# Replacements in a nanobody against a Streptomyces barstar-domain protein

The target was a barstar (barnase inhibitor) domain-containing protein from Streptomyces.

Target sequence: MQLPRYALAAYDPERSPYDDIWALCADAEQLFADQLPDEGATPDELVEPPVRLIGCSARGALRDALDAGGSDLGHGRVLRLGSMGQTLQYAVEGEVVAWIPSARGRGLVDLALDPWTVRPPRAAREVWETWWCGRPEERNGWARHGTAGRAHWLGVARVNGRRRSPDAGPGVSYHLDGRHITDEPAFYCALGEALNGPAGYFGRDLETLSECLRGGFGALAPFTLVWHDAHIARTCLGVTPRTDGRPPSFEELLDFVLRAGVEVVLA

Starting nanobody, numbered sequentially: QVQLVESGGGLVQAGGSLRLSCAASGITISGYVLAWYRQDPGKQRALVARISYRGKANYDDSVKGRFTISRDNAKNTVHLQMNSLKPEDTAVYYCNAYYPTLEDNYWGQGTQVTVSS

Backbone model:
Amino acid sequence: MQLPRYALAAYDPERSPYDDIWALCADAEQLFADQLPDEGATPDELVEPPVRLIGCSARGALRDALDAGGSDLGHGRVLRLGSMGQTLQYAVEGEVVAWIPSARGRGLVDLALDPWTVRPPRAAREVWETWWCGRPEERNGWARHGTAGRAHWLGVARVNGRRRSPDAGPGVSYHLDGRHITDEPAFYCALGEALNGPAGYFGRDLETLSECLRGGFGALAPFTLVWHDAHIARTCLGVTPRTDGRPPSFEELLDFVLRAGVEVVLA
Amino acid sequence: QVQLVESGGGLVQAGGSLRLSCAASGITISGYVLAWYRQDPGKQRALVARISYRGKANYDDSVKGRFTISRDNAKNTVHLQMNSLKPEDTAVYYCNAYYPTLEDNYWGQGTQVTVSS
């Protein structure tokens, strides 16, 4: 028996995205795209292939619609699952536009979903496979991924990562392993692990770091960050352009952290 | 720093029209799902209209045929054309930009729309 890798959840902007599961699905096809989005606003019916959810066990309102033979199957969210059924990450959202009986087994269906959101990159898949059997137990598992993969690691870790509860009080010294901090996501991956242990989370950008510093994410400021091998970040941060702006330089990130009440010792 | 800034709200007579605009900075909206929400005092925000990264639009039943959402990726803006306004359309309207795979979910400060009888 194959464990489902995806769930389809009903989209309802007034309800929790995880409250109304329509299907558990063995696999997905045409889910990933590595190309950056083009200019927005495209004519209706311009062709992108649908996302296909494979070997789906339909239930709830979707089961009812399928049994009635209807063509209005609804709007849903595709969730990537871990092996224990936990949600790792939100993958894509769209309209369920078609179905066929699945070759994966009697009573299963394959679903076609016309996406409303940009598809995840293949780098996300690599991260999801790393987290498939549970939370990673070793530090630096994120380091082998590229920039996009590290950003997706942070998305998975926000919900599934290690977190102290209650928060460690102020005045603690934490050791930041700088050996792999070659881009902005790497800083946050390493920071999360310094504060919360392997696969830990403590923000993904300056705004969410500010949120974490206000409490509930494993550590309270003020604290001391002993930054080992900081020369790597000094050389690498702020150099790689992004399509939506320039990431902070080492000096900008350091200045933000210091003003937020975190002492930094460069080692 | 990402900012969404709404404009175009105000006081209008029933039957009138308003055009809400939302200007984004710090992000390029072309890959985002854009939306307008409304909030009545003491209630949670409710979806009014949204537009996919490809330009498909979806509306709450109460505004279909009266409101039109549009996006202008070149100007980094989203708009809500509000026609045939009714007193029950009175609310604070919020612009939203959402990109689920990056977990970006940005909100504007809101703009007041008041429709008098």

All structures and binding changes here are a model's predictions, not observations.

## S to F at position 30, Y to L at 53, Y to F at 98

This first step underperformed the starting design in silico. In CDR1, F30 settled against the target's L36–E39 loop, and in CDR3, F98 kept contact with target Y90. In CDR2, L53 gained a backbone hydrogen bond to target W116 but lacked tyrosine's bond to E48, a possible cost.

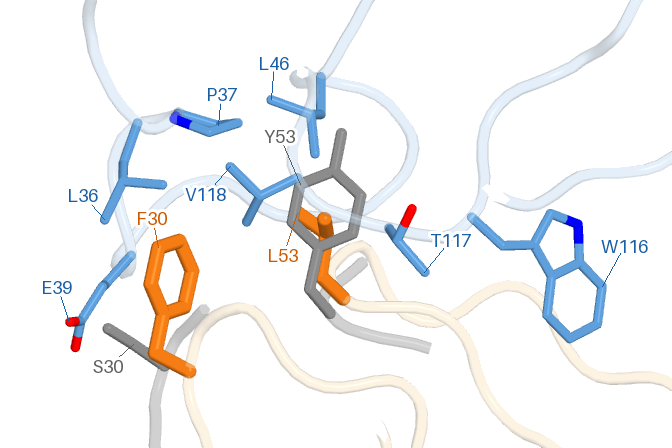
Y to L at 53 and S to F at 30 near target L36, P37 and W116, with old side chains gray, new ones orange and target residues blue. Dashes in these pictures mark polar contacts in a single prediction; the text follows the consensus of the predictions, so the two can differ.

## G to K at position 31, Y to T at 53, Y to S at 99

These replacements also underperformed in silico. K31, in CDR1, only grazed target L36. T53 retained just target V118, while S99, in CDR3, lost hold of it. The pose shifted, perhaps because two large aromatic supports had gone.

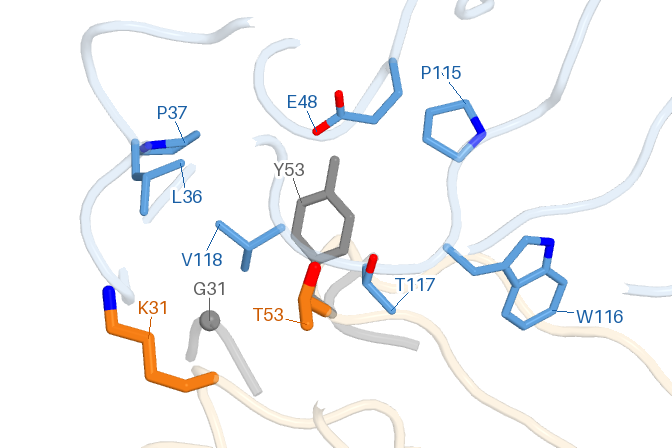
Y to T at 53 and G to K at 31, with target L36, E48 and V118.

## D to F at position 104

In silico, this CDR3 replacement matched the incumbent, still the starting design. A salt bridge to target R204 gave way to packing against it, suggesting the charge was dispensable.

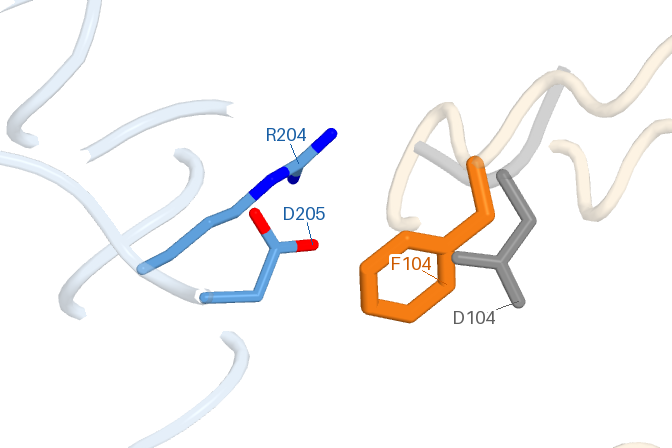
D to F at 104, with target R204 and D205.

## N to E at position 58, T to Q at 101, D to E at 104

The trio outperformed the incumbent in silico and took its place. In CDR2, E58 added target H75 to its W116 contact. In CDR3, the longer Q101 reached the backbone of target A91 and V118 with new hydrogen bonds, while E104 hardly met R204. Glutamine's reach is a plausible explanation, though it was never tested alone.

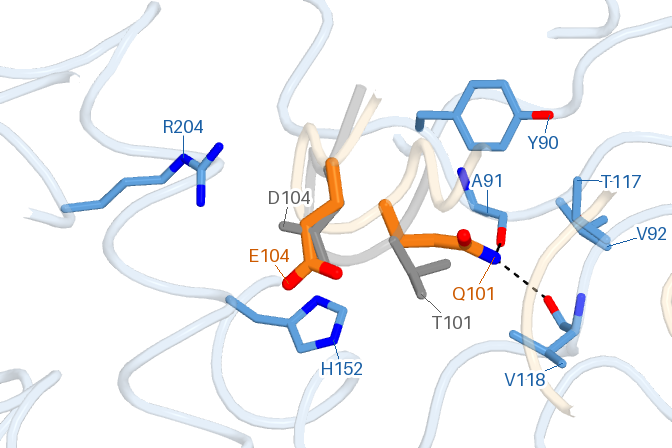
T to Q at 101 and D to E at 104, with target A91, V118 and R204.

## G to D at position 26, L to G at 102

Here the design underperformed in silico. D26, in CDR1, stayed at the fringe near target D244. G102 made a backbone hydrogen bond to target R204 but gave up leucine's packing against A151 and H152; glycine may also have loosened CDR3.

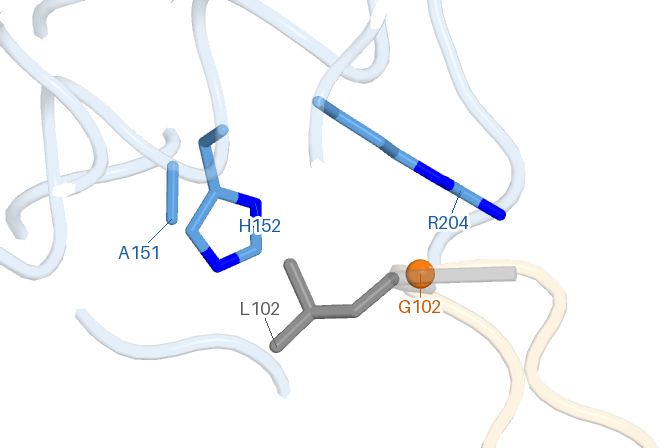
L to G at 102, with target A151, H152 and R204.

## S to I at position 52, Y to F at 99

The pair underperformed the incumbent in silico. I52, in CDR2, still met target W116, and F99 still met V118. However, binder R50 lost its bonds to target H75 and E93, and binder K56 its salt bridge to E95. Branched isoleucine may have crowded these neighbors.

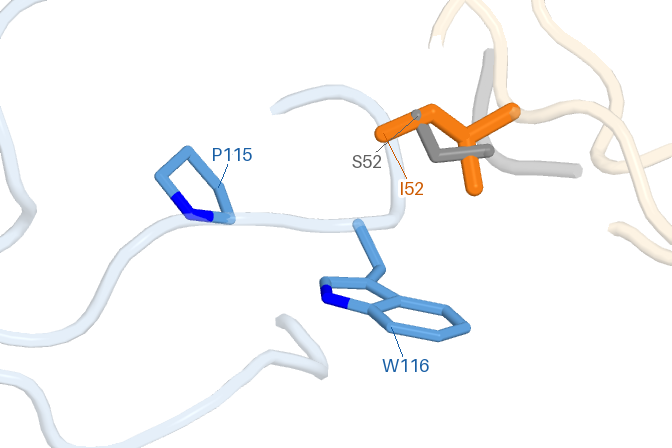
S to I at 52, with target P115 and W116.

## I to N at position 51

On its own, this CDR2 replacement underperformed in silico. Isoleucine had scarcely touched target W116, and asparagine made no lasting contact, so the interface explains little. Position 51 usually faces a nanobody's core, where a polar group could unsettle the loop.

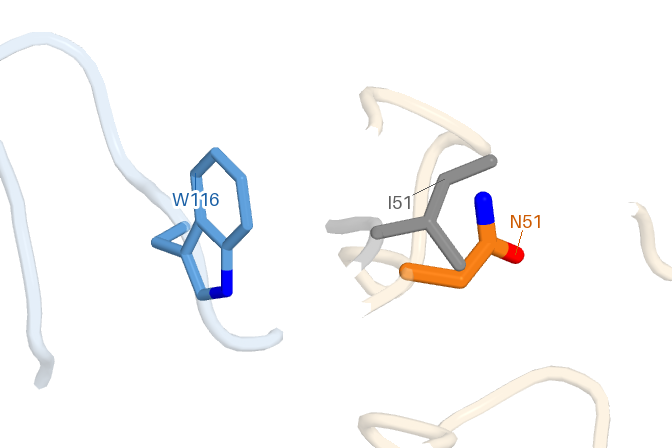
I to N at 51, with target W116.

## Y to L at position 53, P to M at 100

In silico, the combination underperformed. M100, in CDR3, extended proline's contacts with target Y90 and T117 to R77, V92 and E93. L53, though, surrendered target P37 and E48, which may have outweighed that gain.

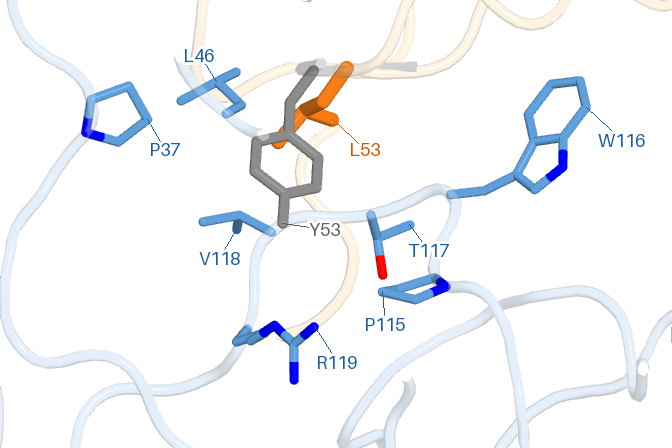
Y to L at 53, with target P37, W116, T117 and V118.

## S to N at position 52

This single replacement outperformed the incumbent in silico and was carried forward. Asparagine kept serine's contact with target W116 and added a hydrogen bond to its backbone. A compact amide apparently had the reach for that bond without crowding the site.

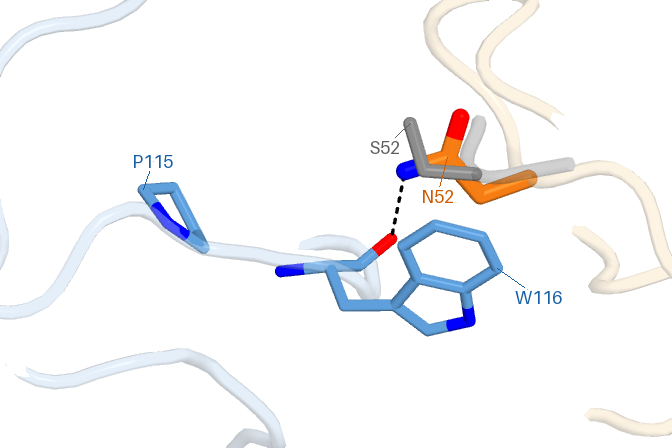
S to N at 52, with target P115 and W116.

## N to F at position 52

Phenylalanine underperformed asparagine in silico. It touched more of the target, including H75 and T117, but could not make the side-chain hydrogen bond. As with isoleucine, binder R50 lost its salt bridge to target E93, again suggesting crowding.

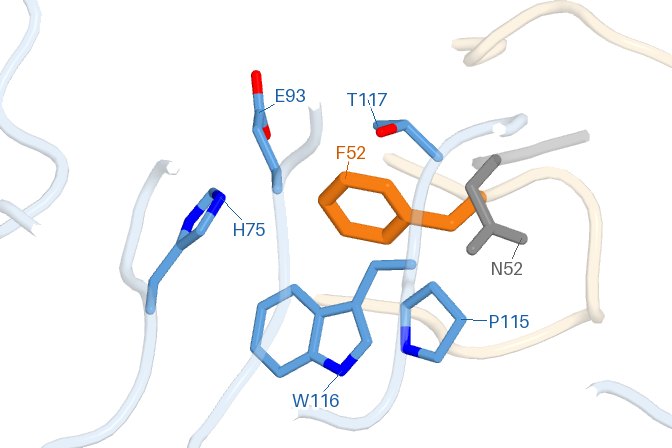
N to F at 52, with target H75, E93, W116 and T117.

## G to M at position 26, G to K at 31, Y to F at 106

The result was level with the incumbent in silico. M26 brushed target D244–R246, K31 rested against L36 and V118, and F106, in CDR3, shed faint contacts around R204. These edge positions seemed tolerant.

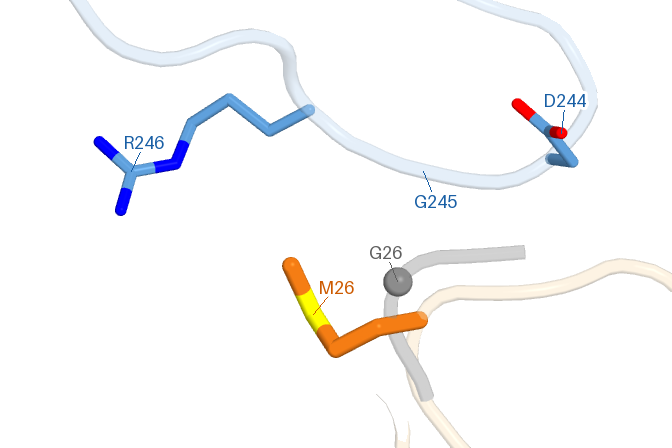
G to M at 26, with target D244, G245 and R246.

## Y to N at position 53, Y to A at 99, L to E at 102

This step underperformed in silico by a wide margin. N53 kept only target V118, and A99 lost contact with it. E102 formed a salt bridge to target R204 but abandoned A151 and H152. One new charge pair apparently could not repay so much lost packing.

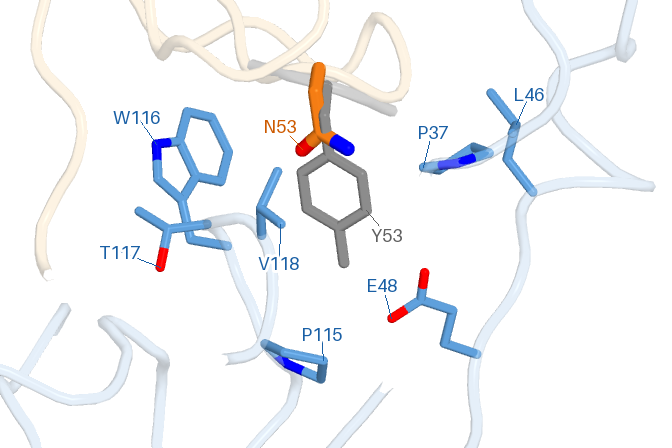
Y to N at 53, with target P37, E48, W116 and V118.

## E to Q at position 103, Y to H at 106

These CDR3 replacements tied the incumbent in silico. Q103 exchanged a salt bridge with target R158 for a hydrogen bond, which perhaps sufficed, and H106 remained peripheral.

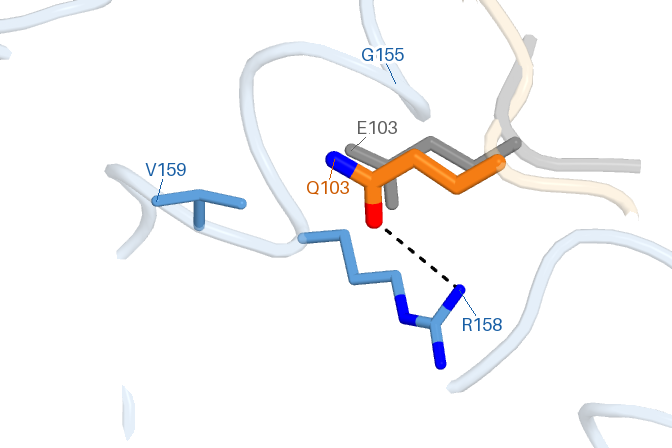
E to Q at 103, with target R158.

## S to R at position 30

Arginine made no appreciable difference in silico. Where serine had skimmed the target, it gained a salt bridge to E39 and a hydrogen bond to the P37 backbone. Such bonds, if exposed, may only replace those made with water.

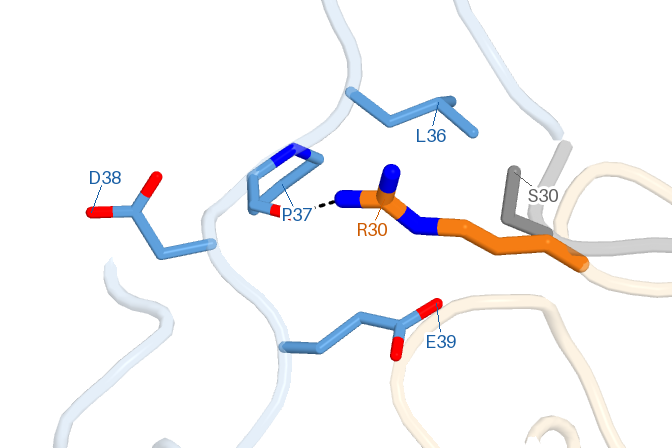
S to R at 30, with target L36, P37 and E39.

## T to L at position 28, R to Q at 54, Y to S at 99

Together these underperformed heavily in silico. L28, in CDR1, lost threonine's hydrogen bond to the target D244 backbone. Neutral Q54, in CDR2, lost the salt bridge to target D114 and the bond to P115, and S99 let go of V118. Any of these losses could have contributed.

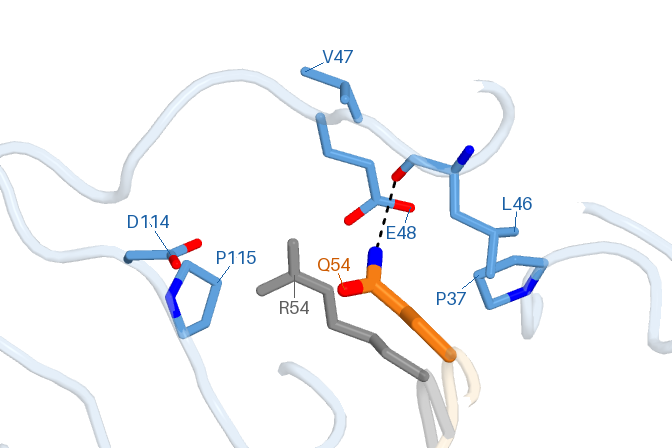
R to Q at 54, with target L46, D114 and P115.

## R to K at position 54, P to I at 100

The pair outperformed in silico and became the incumbent. K54 preserved the bonds to target D114 and P115. I100 spread beyond proline's footprint to target R77, V92 and E93, as methionine had, but now with binder Y53 intact. That broader packing probably helped, although neither replacement was isolated.

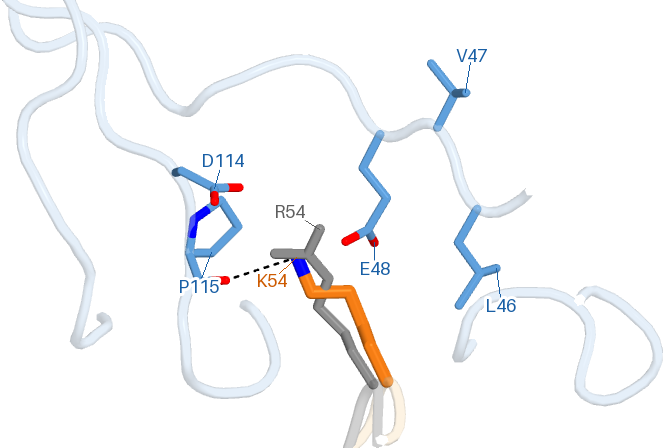
R to K at 54, with target L46, D114 and P115.

## G to L at position 31, L to P at 102

In silico, this design drew even with the incumbent. L31 lay against target L36, P37 and V118. P102, lacking a backbone NH, lost the hydrogen bond to target R204 but packed against A151 and H152. Gains and losses may have cancelled.

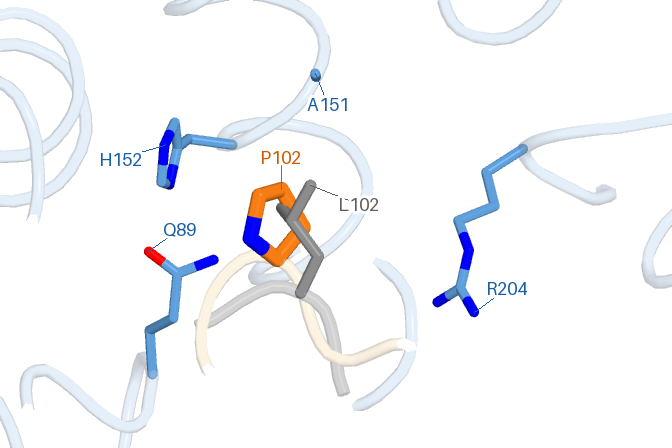
L to P at 102, with target A151, H152 and R204.

## The resulting design

The best design carried N52, K54, E58, I100, Q101 and E104. It far outperformed the start in silico, with a confidently predicted interface.

Final sequence: QVQLVESGGGLVQAGGSLRLSCAASGITISGYVLAWYRQDPGKQRALVARINYKGKAEYDDSVKGRFTISRDNAKNTVHLQMNSLKPEDTAVYYCNAYYIQLEENYWGQGTQVTVSS

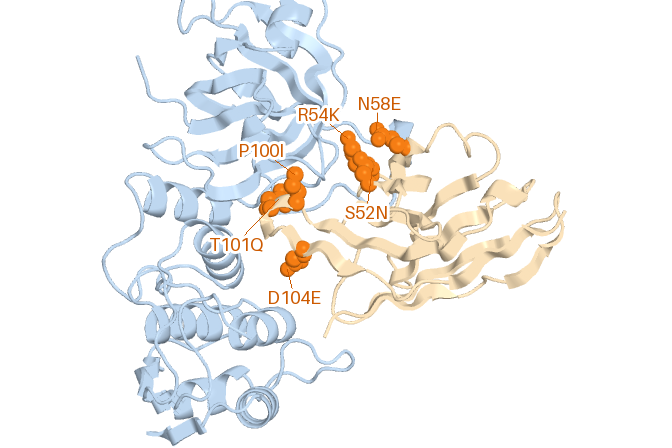
The whole final complex, target pale blue and binder pale orange, with side chains that differ from the start as orange spheres.

## What this target wants

The predictions favored a CDR2 gathered around target W116. That meant a compact hydrogen-bonding side chain at binder position 52, tyrosine at 53 reaching target E48, a positive charge at 54 facing target D114, and room for binder R50 to meet target H75 and E93.

In CDR3, they favored tyrosine at 99 against target V118, a larger hydrophobic residue at 100 over target Y90 and V92, glutamine at 101 bonding to the target backbone, and nonpolar packing at 102 against target H152. Much of this evidence came from combined replacements.

The predictions argued against bulky hydrophobic residues at binder position 52, asparagine at 51, and smaller side chains at 53 or 99. Extra contacts from binder positions 26, 30 and 31 brought no evident predicted gain, and the charges at 103 and 104 appeared individually dispensable.